Q: The target is a DUF1330 domain-containing protein from Bradyrhizobium.

Target sequence: MTPTSKFARVTSAAVSLGFLALSGLHAQGTASAPAYVVNEVDVTDQAGFATYAKRQGELIDKFGGRFLARGGKAEAVAGTPLPHRITIYIFDSLAKAQAWHDAPEQAELAAIRDKAANFRSFIVEGCSACKPPAS

Starting minibinder: SFREQWERSLRDRSDEEAIEIAVDLAEAYLDPGPSQREAFGFLRPEELREAAEVAFRYLRRMERAGRLPRSRRRRYRRARRRARR

Computed backbone of the complex, before any changes:
């Protein structure tokens, strides 16, 4: 009686079926969901923040990011606190946003930023089934 | 005020750093290149205009005081000429 051999054979059959399904899934999944970085900013040192903004903008561009909103006028719809500035940028995928966030330059940039602003930032994975923002 | 925030930002820096920021602001308002767009793209148009006015006053002060390097004055004057096109 060879229960282990039975499991090994099932694994082989599953790999064959998984290959066909994975191939189809892989072809359908070549476009990753985008990722958004949302920033709530209250600038306390304008010139210091400009230094940060220039360097961070260059780093965002290096990782293929682009701005969707950059300090435009914000209007409250519901709720009470309205942030002073909202910055939103998009990356092609969560992995690219994470690579941007993990870049070695970020530690120095955070130090410059935090001396010049009160700042909250988070990454939001996008909806792959949604209509994406126009390029 | 927003104008006062920019005045403080320039005042709290060395002359060399403040002059560079002021020329960049002036260029951003008058004839922006990629560098100025990255540095000041977070400002709305009316805010950029106010910041640029602070920069113009600062640069005129530095020029009168003989503290504005020739290369920086040339950049500023070039941006003003291009803005008239």
């Amino acid at each position: 009686m060879t229960p282990t051999s039975k499991f090994a054979r099932v694994t082989s059959a599953a790999v064959s079926l998984g290959f066909l399904a994975l191939s189809g899934l892989h072809a359908q999944g070549t476009a990753s969901a985008p990722a958004y970085v949302v920033n709530e900013v209250d600038v306390t040192d304008q010139a210091g923040f400009a230094t940060y903004a220039k360097r961070q903008g260059e780093l965002i561009d290096k990782f293929g990011g682009r701005f969707l909103a950059r300090g435009g006028k914000a209007e409250a719809v519901a709720g009470t606190p309205l942030p002073h500035r909202i910055t939103i940028y998009i990356f092609d995928s969560l992995a690219k946003a994470q690579a941007w966030h993990d870049a070695p330059e970020q530690a120095e940039l955070a130090a410059i930023r935090d001396k010049a602003a009160n700042f909250r930032s988070f990454i939001v994975e996008g909806c792959s089934a949604c209509k994406p923002p126009a390029s | 005020s927003f104008r006062e925030q920019w005045e403080r930002s320039l005042r709290d820096r060395s002359d060399e750093e403040a002059i560079e920021i002021a020329v960049d602001l002036a260029e951003a308002y008058l004839d922006p290149g990629p560098s100025q767009r990255e540095a000041f793209g977070f400002l709305r148009p009316e805010e950029l205009r106010e910041a640029a006015e602070v920069a113009f006053r600062y640069l005129r002060r530095m020029e009168r005081a003989g503290r504005l390097p020739r290369s920086r004055r040339r950049r500023y004057r070039r941006a003003r000429r291009r803005a008239r096109r």

A: Every structure and outcome here is computed, not measured.

Q: What does Ser35→Gly + Phe42→Gly do to the binder?

A: It is expected to hurt badly. Ser35, in helix 3, loses its hydrogen bond to target Lys54. In the following loop, Phe42 lay against target Phe49, Ala50, Ala53 and Arg85, a surface glycine cannot cover.

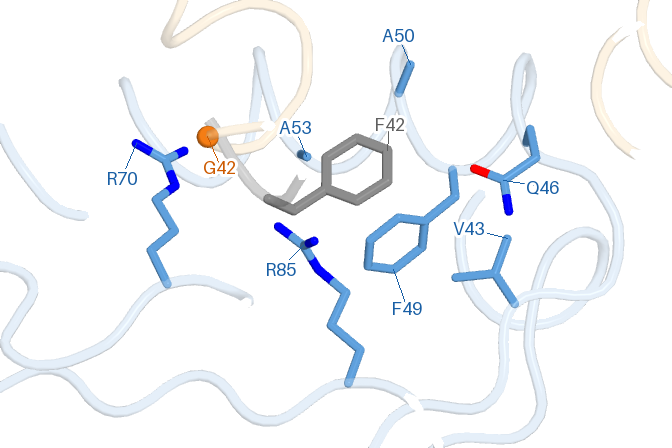
Phe42→Gly near target Phe49 and Arg85, with the old side chain gray, the new orange and target residues blue. The close-ups each come from a single predicted structure, whose polar contacts are dashed; the description keeps to bonds found in a majority of the models.

Q: And Arg37→Ile + Glu38→Arg, in helix 3?

A: This is expected to help, and becomes the parent sequence. Position 38 trades a salt bridge with target Arg70 for one with Asp61 and also reaches Glu58, acidic neighbours that plausibly suit arginine. Ile37 gains a backbone hydrogen bond to target Arg70, so either replacement could contribute.

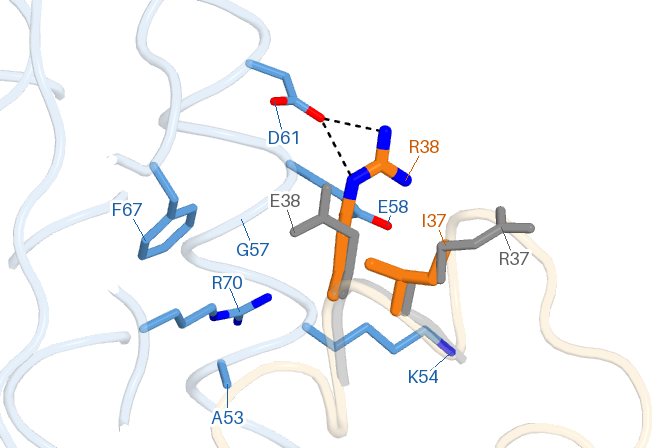
Arg37→Ile + Glu38→Arg beside target Glu58, Asp61 and Arg70.

Q: What about Gly41→Gln + Arg44→Phe, in the loop after helix 3?

A: The pair is expected to hurt severely. Gln41 meets target Phe67 and Arg70, and Phe44 removes a like charge near target Arg85. However, binder Ile37 loses its backbone hydrogen bond, perhaps because the loop shifts.

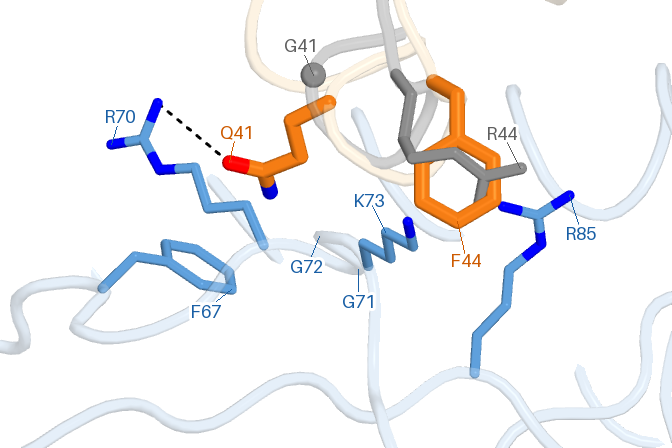
Gly41→Gln + Arg44→Phe near target Phe67, Arg70 and Arg85.

Q: Gly41→Arg + Arg44→Met?

A: That is expected to hurt. Arg41 forms a salt bridge with target Asp61, and Met44 rests against target Gly71 and Gly72. But binder residues 37 and 38 lose their backbone hydrogen bonds to target Arg70, possibly outweighing the gains.

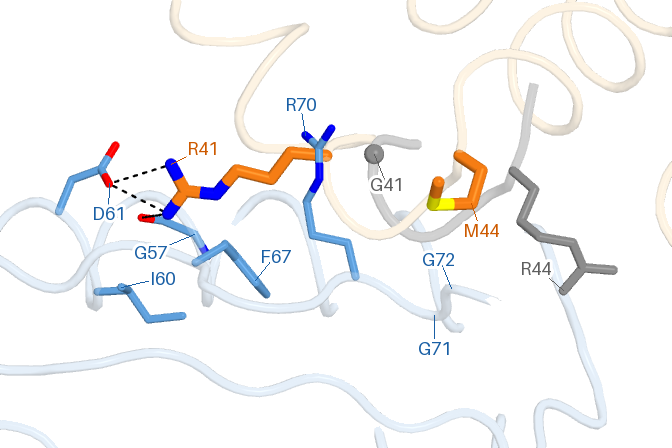
Gly41→Arg + Arg44→Met near target Asp61, Arg70 and Gly72.

Q: How does Gly41→Tyr + Arg44→Lys fare?

A: It is expected to hurt. Tyr41 spreads across target Ala53, Gly57, Phe67 and Arg70, and Lys44 preserves the positive charge. Binder Ser9 and Ser35 lose hydrogen bonds, suggesting that accommodating the ring disturbs distant contacts.

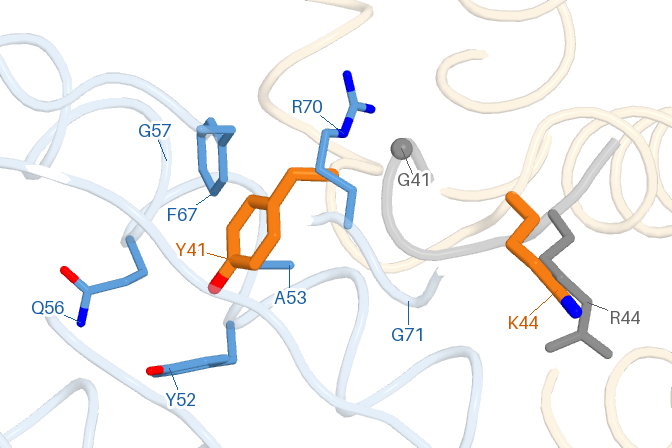
Gly41→Tyr + Arg44→Lys near target Ala53, Phe67 and Arg70.

Q: What of Arg13→Glu + Arg44→Val?

A: This variant is expected to hurt. In the loop after helix 1, a salt bridge with target Asp45 gives way to a likely repulsion between acids. The short Val44 only grazes the target loop where arginine rested.

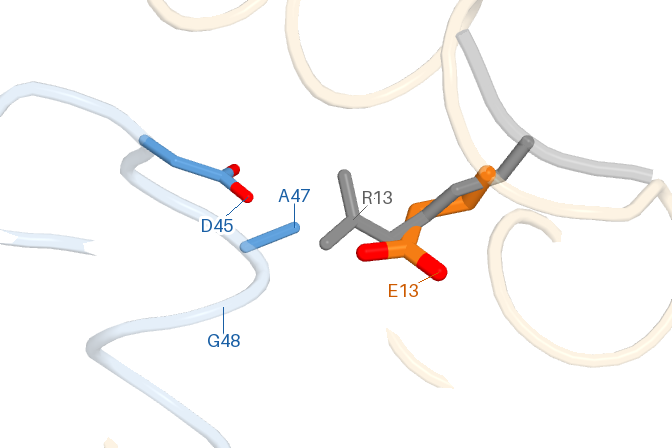
Arg13→Glu near target Asp45 and Ala47.

Q: Asp24→Glu + Leu30→Val, in helix 2?

A: These are expected to help, and both enter the parent sequence. Neither position touched the target steadily, but the longer Glu24 now forms a salt bridge with target Lys54. That is the likelier cause, though Val30, still out of contact, might act indirectly.

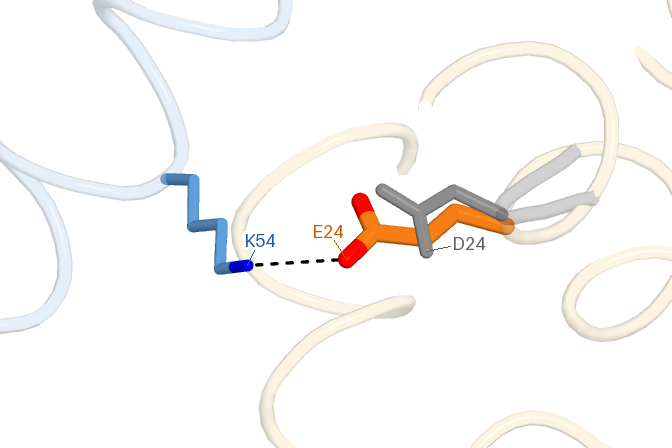
Asp24→Glu beside target Lys54.

Q: What happens with Ser9→Val + Leu43→Arg?

A: It is expected to hurt greatly, and the binder can no longer be placed reliably. Valine lacks the hydroxyl with which Ser9, in helix 1, hydrogen-bonded to target Asp45 and the backbone of Gln46 and Ala47. Loop residue Leu43 skimmed target Arg85, which might repel an arginine.

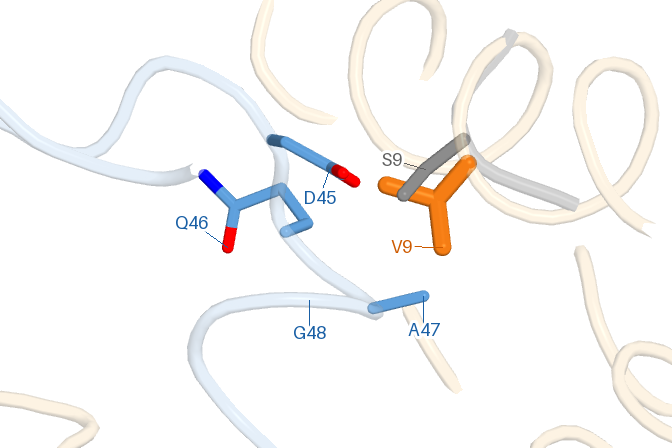
Ser9→Val, overlaid on the parent's pose, near target Asp45, Gln46 and Ala47.

Q: And Gln5→Ser + Trp6→Gln, in helix 1?

A: Shrinking both is expected to hurt sharply. Ser5 loses glutamine's hydrogen bond to target Gln46. Gln6 still touches that residue but not target Ala47, which the broad tryptophan ring covered.

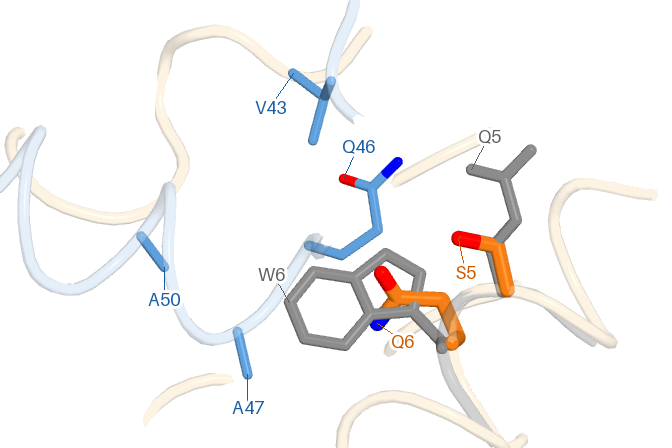
Gln5→Ser + Trp6→Gln near target Gln46 and Ala47.

Q: Phe2→Tyr + Gly41→Asn?

A: They are expected to hurt. Tyr2, in helix 1, and Asn41 turn glancing contacts with target Gln46 and Arg70, respectively, into firmer ones. The contacts do not explain the decline.

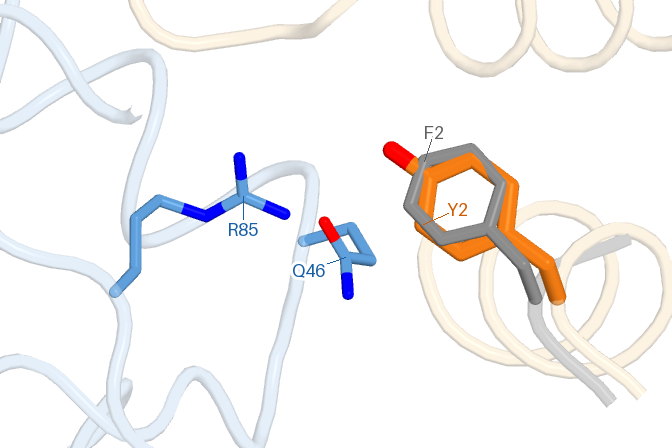
Phe2→Tyr near target Gln46 and Arg85.

Q: What about Gly41→Ser + Glu47→Asp?

A: The combination is expected to hurt a great deal. Ser41 gains a hydrogen bond to target Arg70, but helix 4 loses its salt bridge from Glu47 to target Arg85. Aspartate is probably too short.

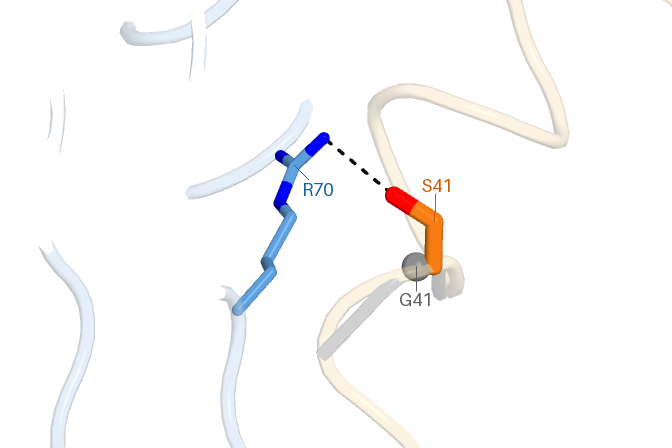
Gly41→Ser beside target Arg70.

Q: How about Ala39→Leu + Gly41→Tyr?

A: This is expected to hurt substantially. Leu39, in helix 3, leans more firmly on target Lys54, and Tyr41 reaches target Phe67. As with the earlier tyrosine, binder Ser9 and Ser35 lose hydrogen bonds, hinting at crowding.

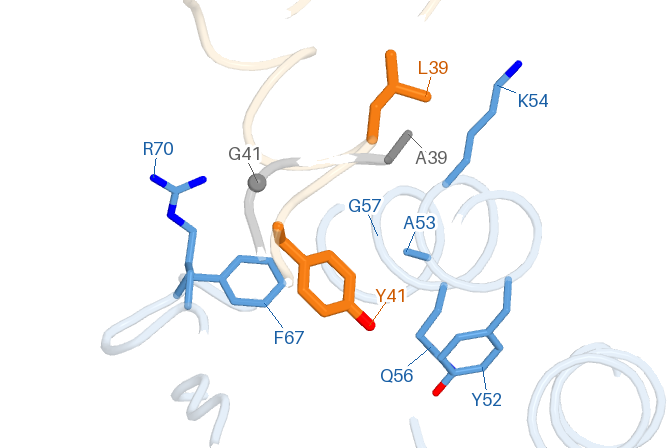
Ala39→Leu + Gly41→Tyr near target Lys54 and Phe67.

Q: Arg13→His + Phe42→Trp, both in loops?

A: The pair is expected to help, and is carried into the parent sequence. Trp42 keeps phenylalanine's contacts with target Phe49 and Arg85 while extending to Val43 and Gln46. His13 swaps the salt bridge with target Asp45 for a hydrogen bond. The larger ring may drive the gain, but no variant isolates it.

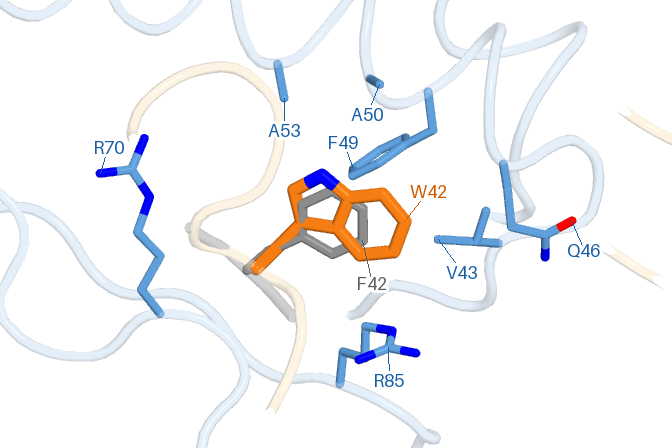
Phe42→Trp among target Val43, Gln46, Phe49 and Arg85.

Q: What does Ile21→Phe + Arg38→Val do?

A: It is expected to hurt heavily. Val38 cannot form the salt bridge with target Asp61. Phe21, in helix 2, adds contact with target Ala50, but binder Trp6 and Trp42 each lose some packing, perhaps displaced by its bulk.

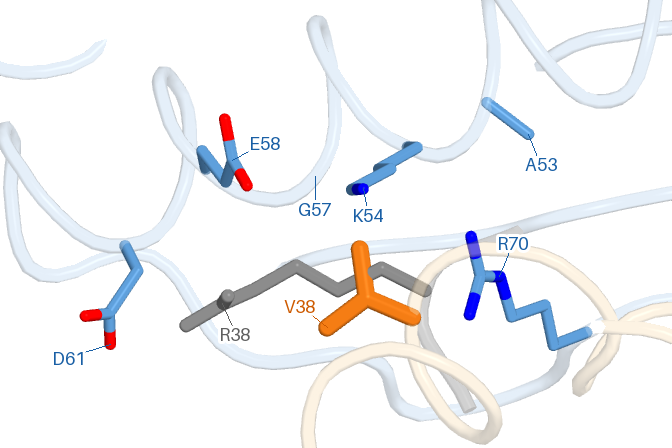
Arg38→Val near target Lys54, Glu58 and Asp61.

Q: And Ile21→Lys + Ala39→Val?

A: These are expected to hurt badly. Lys21 hydrogen-bonds to target Thr51 but leaves Ala47, a nonpolar contact that probably suits isoleucine. Val39 still touches target Lys54, while binder Ser35 loses its bond to that lysine.

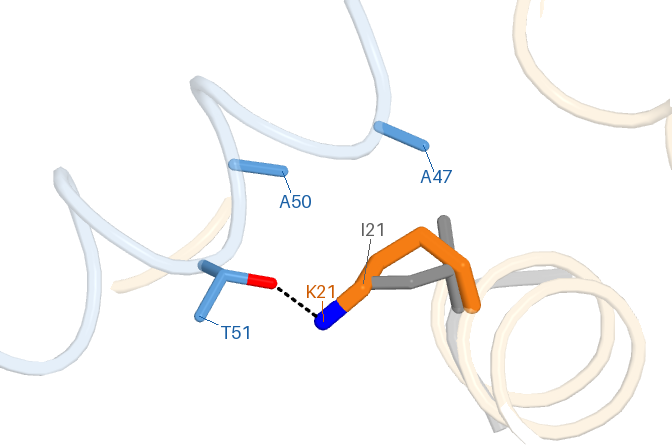
Ile21→Lys near target Ala47, Ala50 and Thr51.

Q: Arg38→Gln + Arg44→Gln?

A: The variant is expected to hurt. Neutral Gln38 reduces the salt bridge with target Asp61 to a hydrogen bond. Gln44 bonds to the backbone of target Gly72 instead of Gly71 and His84, and removing the like charge near target Arg85 apparently does not compensate.

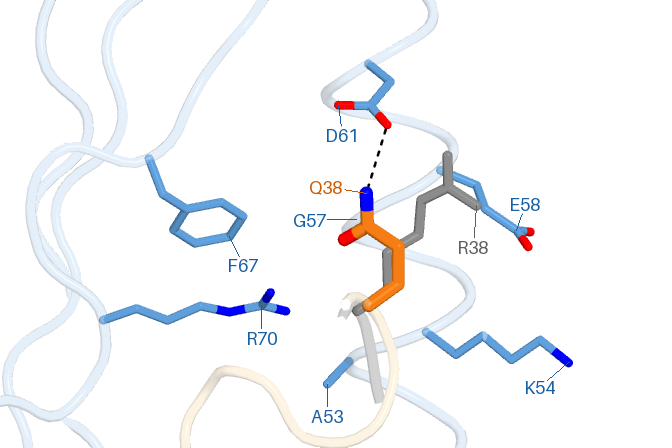
Arg38→Gln near target Glu58 and Asp61.

Q: Which design comes out best?

A: The one carrying Arg13→His + Asp24→Glu + Leu30→Val + Arg37→Ile + Glu38→Arg + Phe42→Trp. It is predicted to be far better than the start, with a confidently modelled interface.

Its sequence: SFREQWERSLRDHSDEEAIEIAVELAEAYVDPGPSQIRAFGWLRPEELREAAEVAFRYLRRMERAGRLPRSRRRRYRRARRRARR

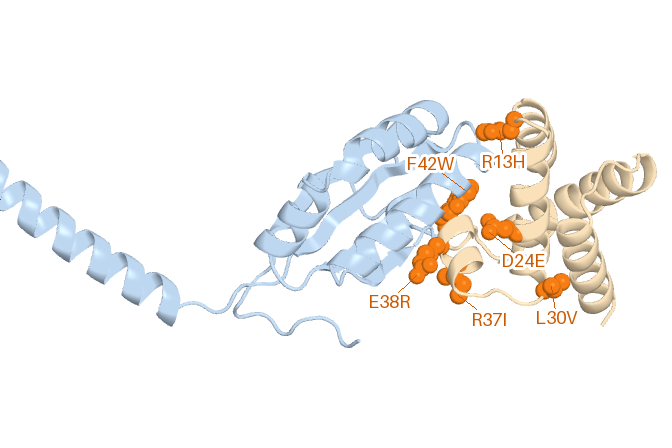
The final complex, with the target pale blue, the binder pale orange and changed side chains as orange spheres.

Q: What does this target want from a binder?

A: The predictions favor a large aromatic at binder position 42, against target Val43, Phe49 and Arg85. They also favor long, complementary charges: binder Arg38 for target Asp61, Glu24 for target Lys54, and Glu47 for target Arg85. Around target Asp45, Gln46 and Ala47, they favor hydrogen bonds from binder Gln5, Ser9 and His13, with nonpolar cover from Trp6 and Ile21. Binder Ser35 supplies a hydrogen bond to target Lys54.

Replacements always came in pairs, so individual blame is uncertain. Still, the predictions argue against an acid facing target Asp45, enlarging binder Ala39, or replacing binder Gly41 or Arg44. Every variant altering those last two fared worse, even when it added contacts.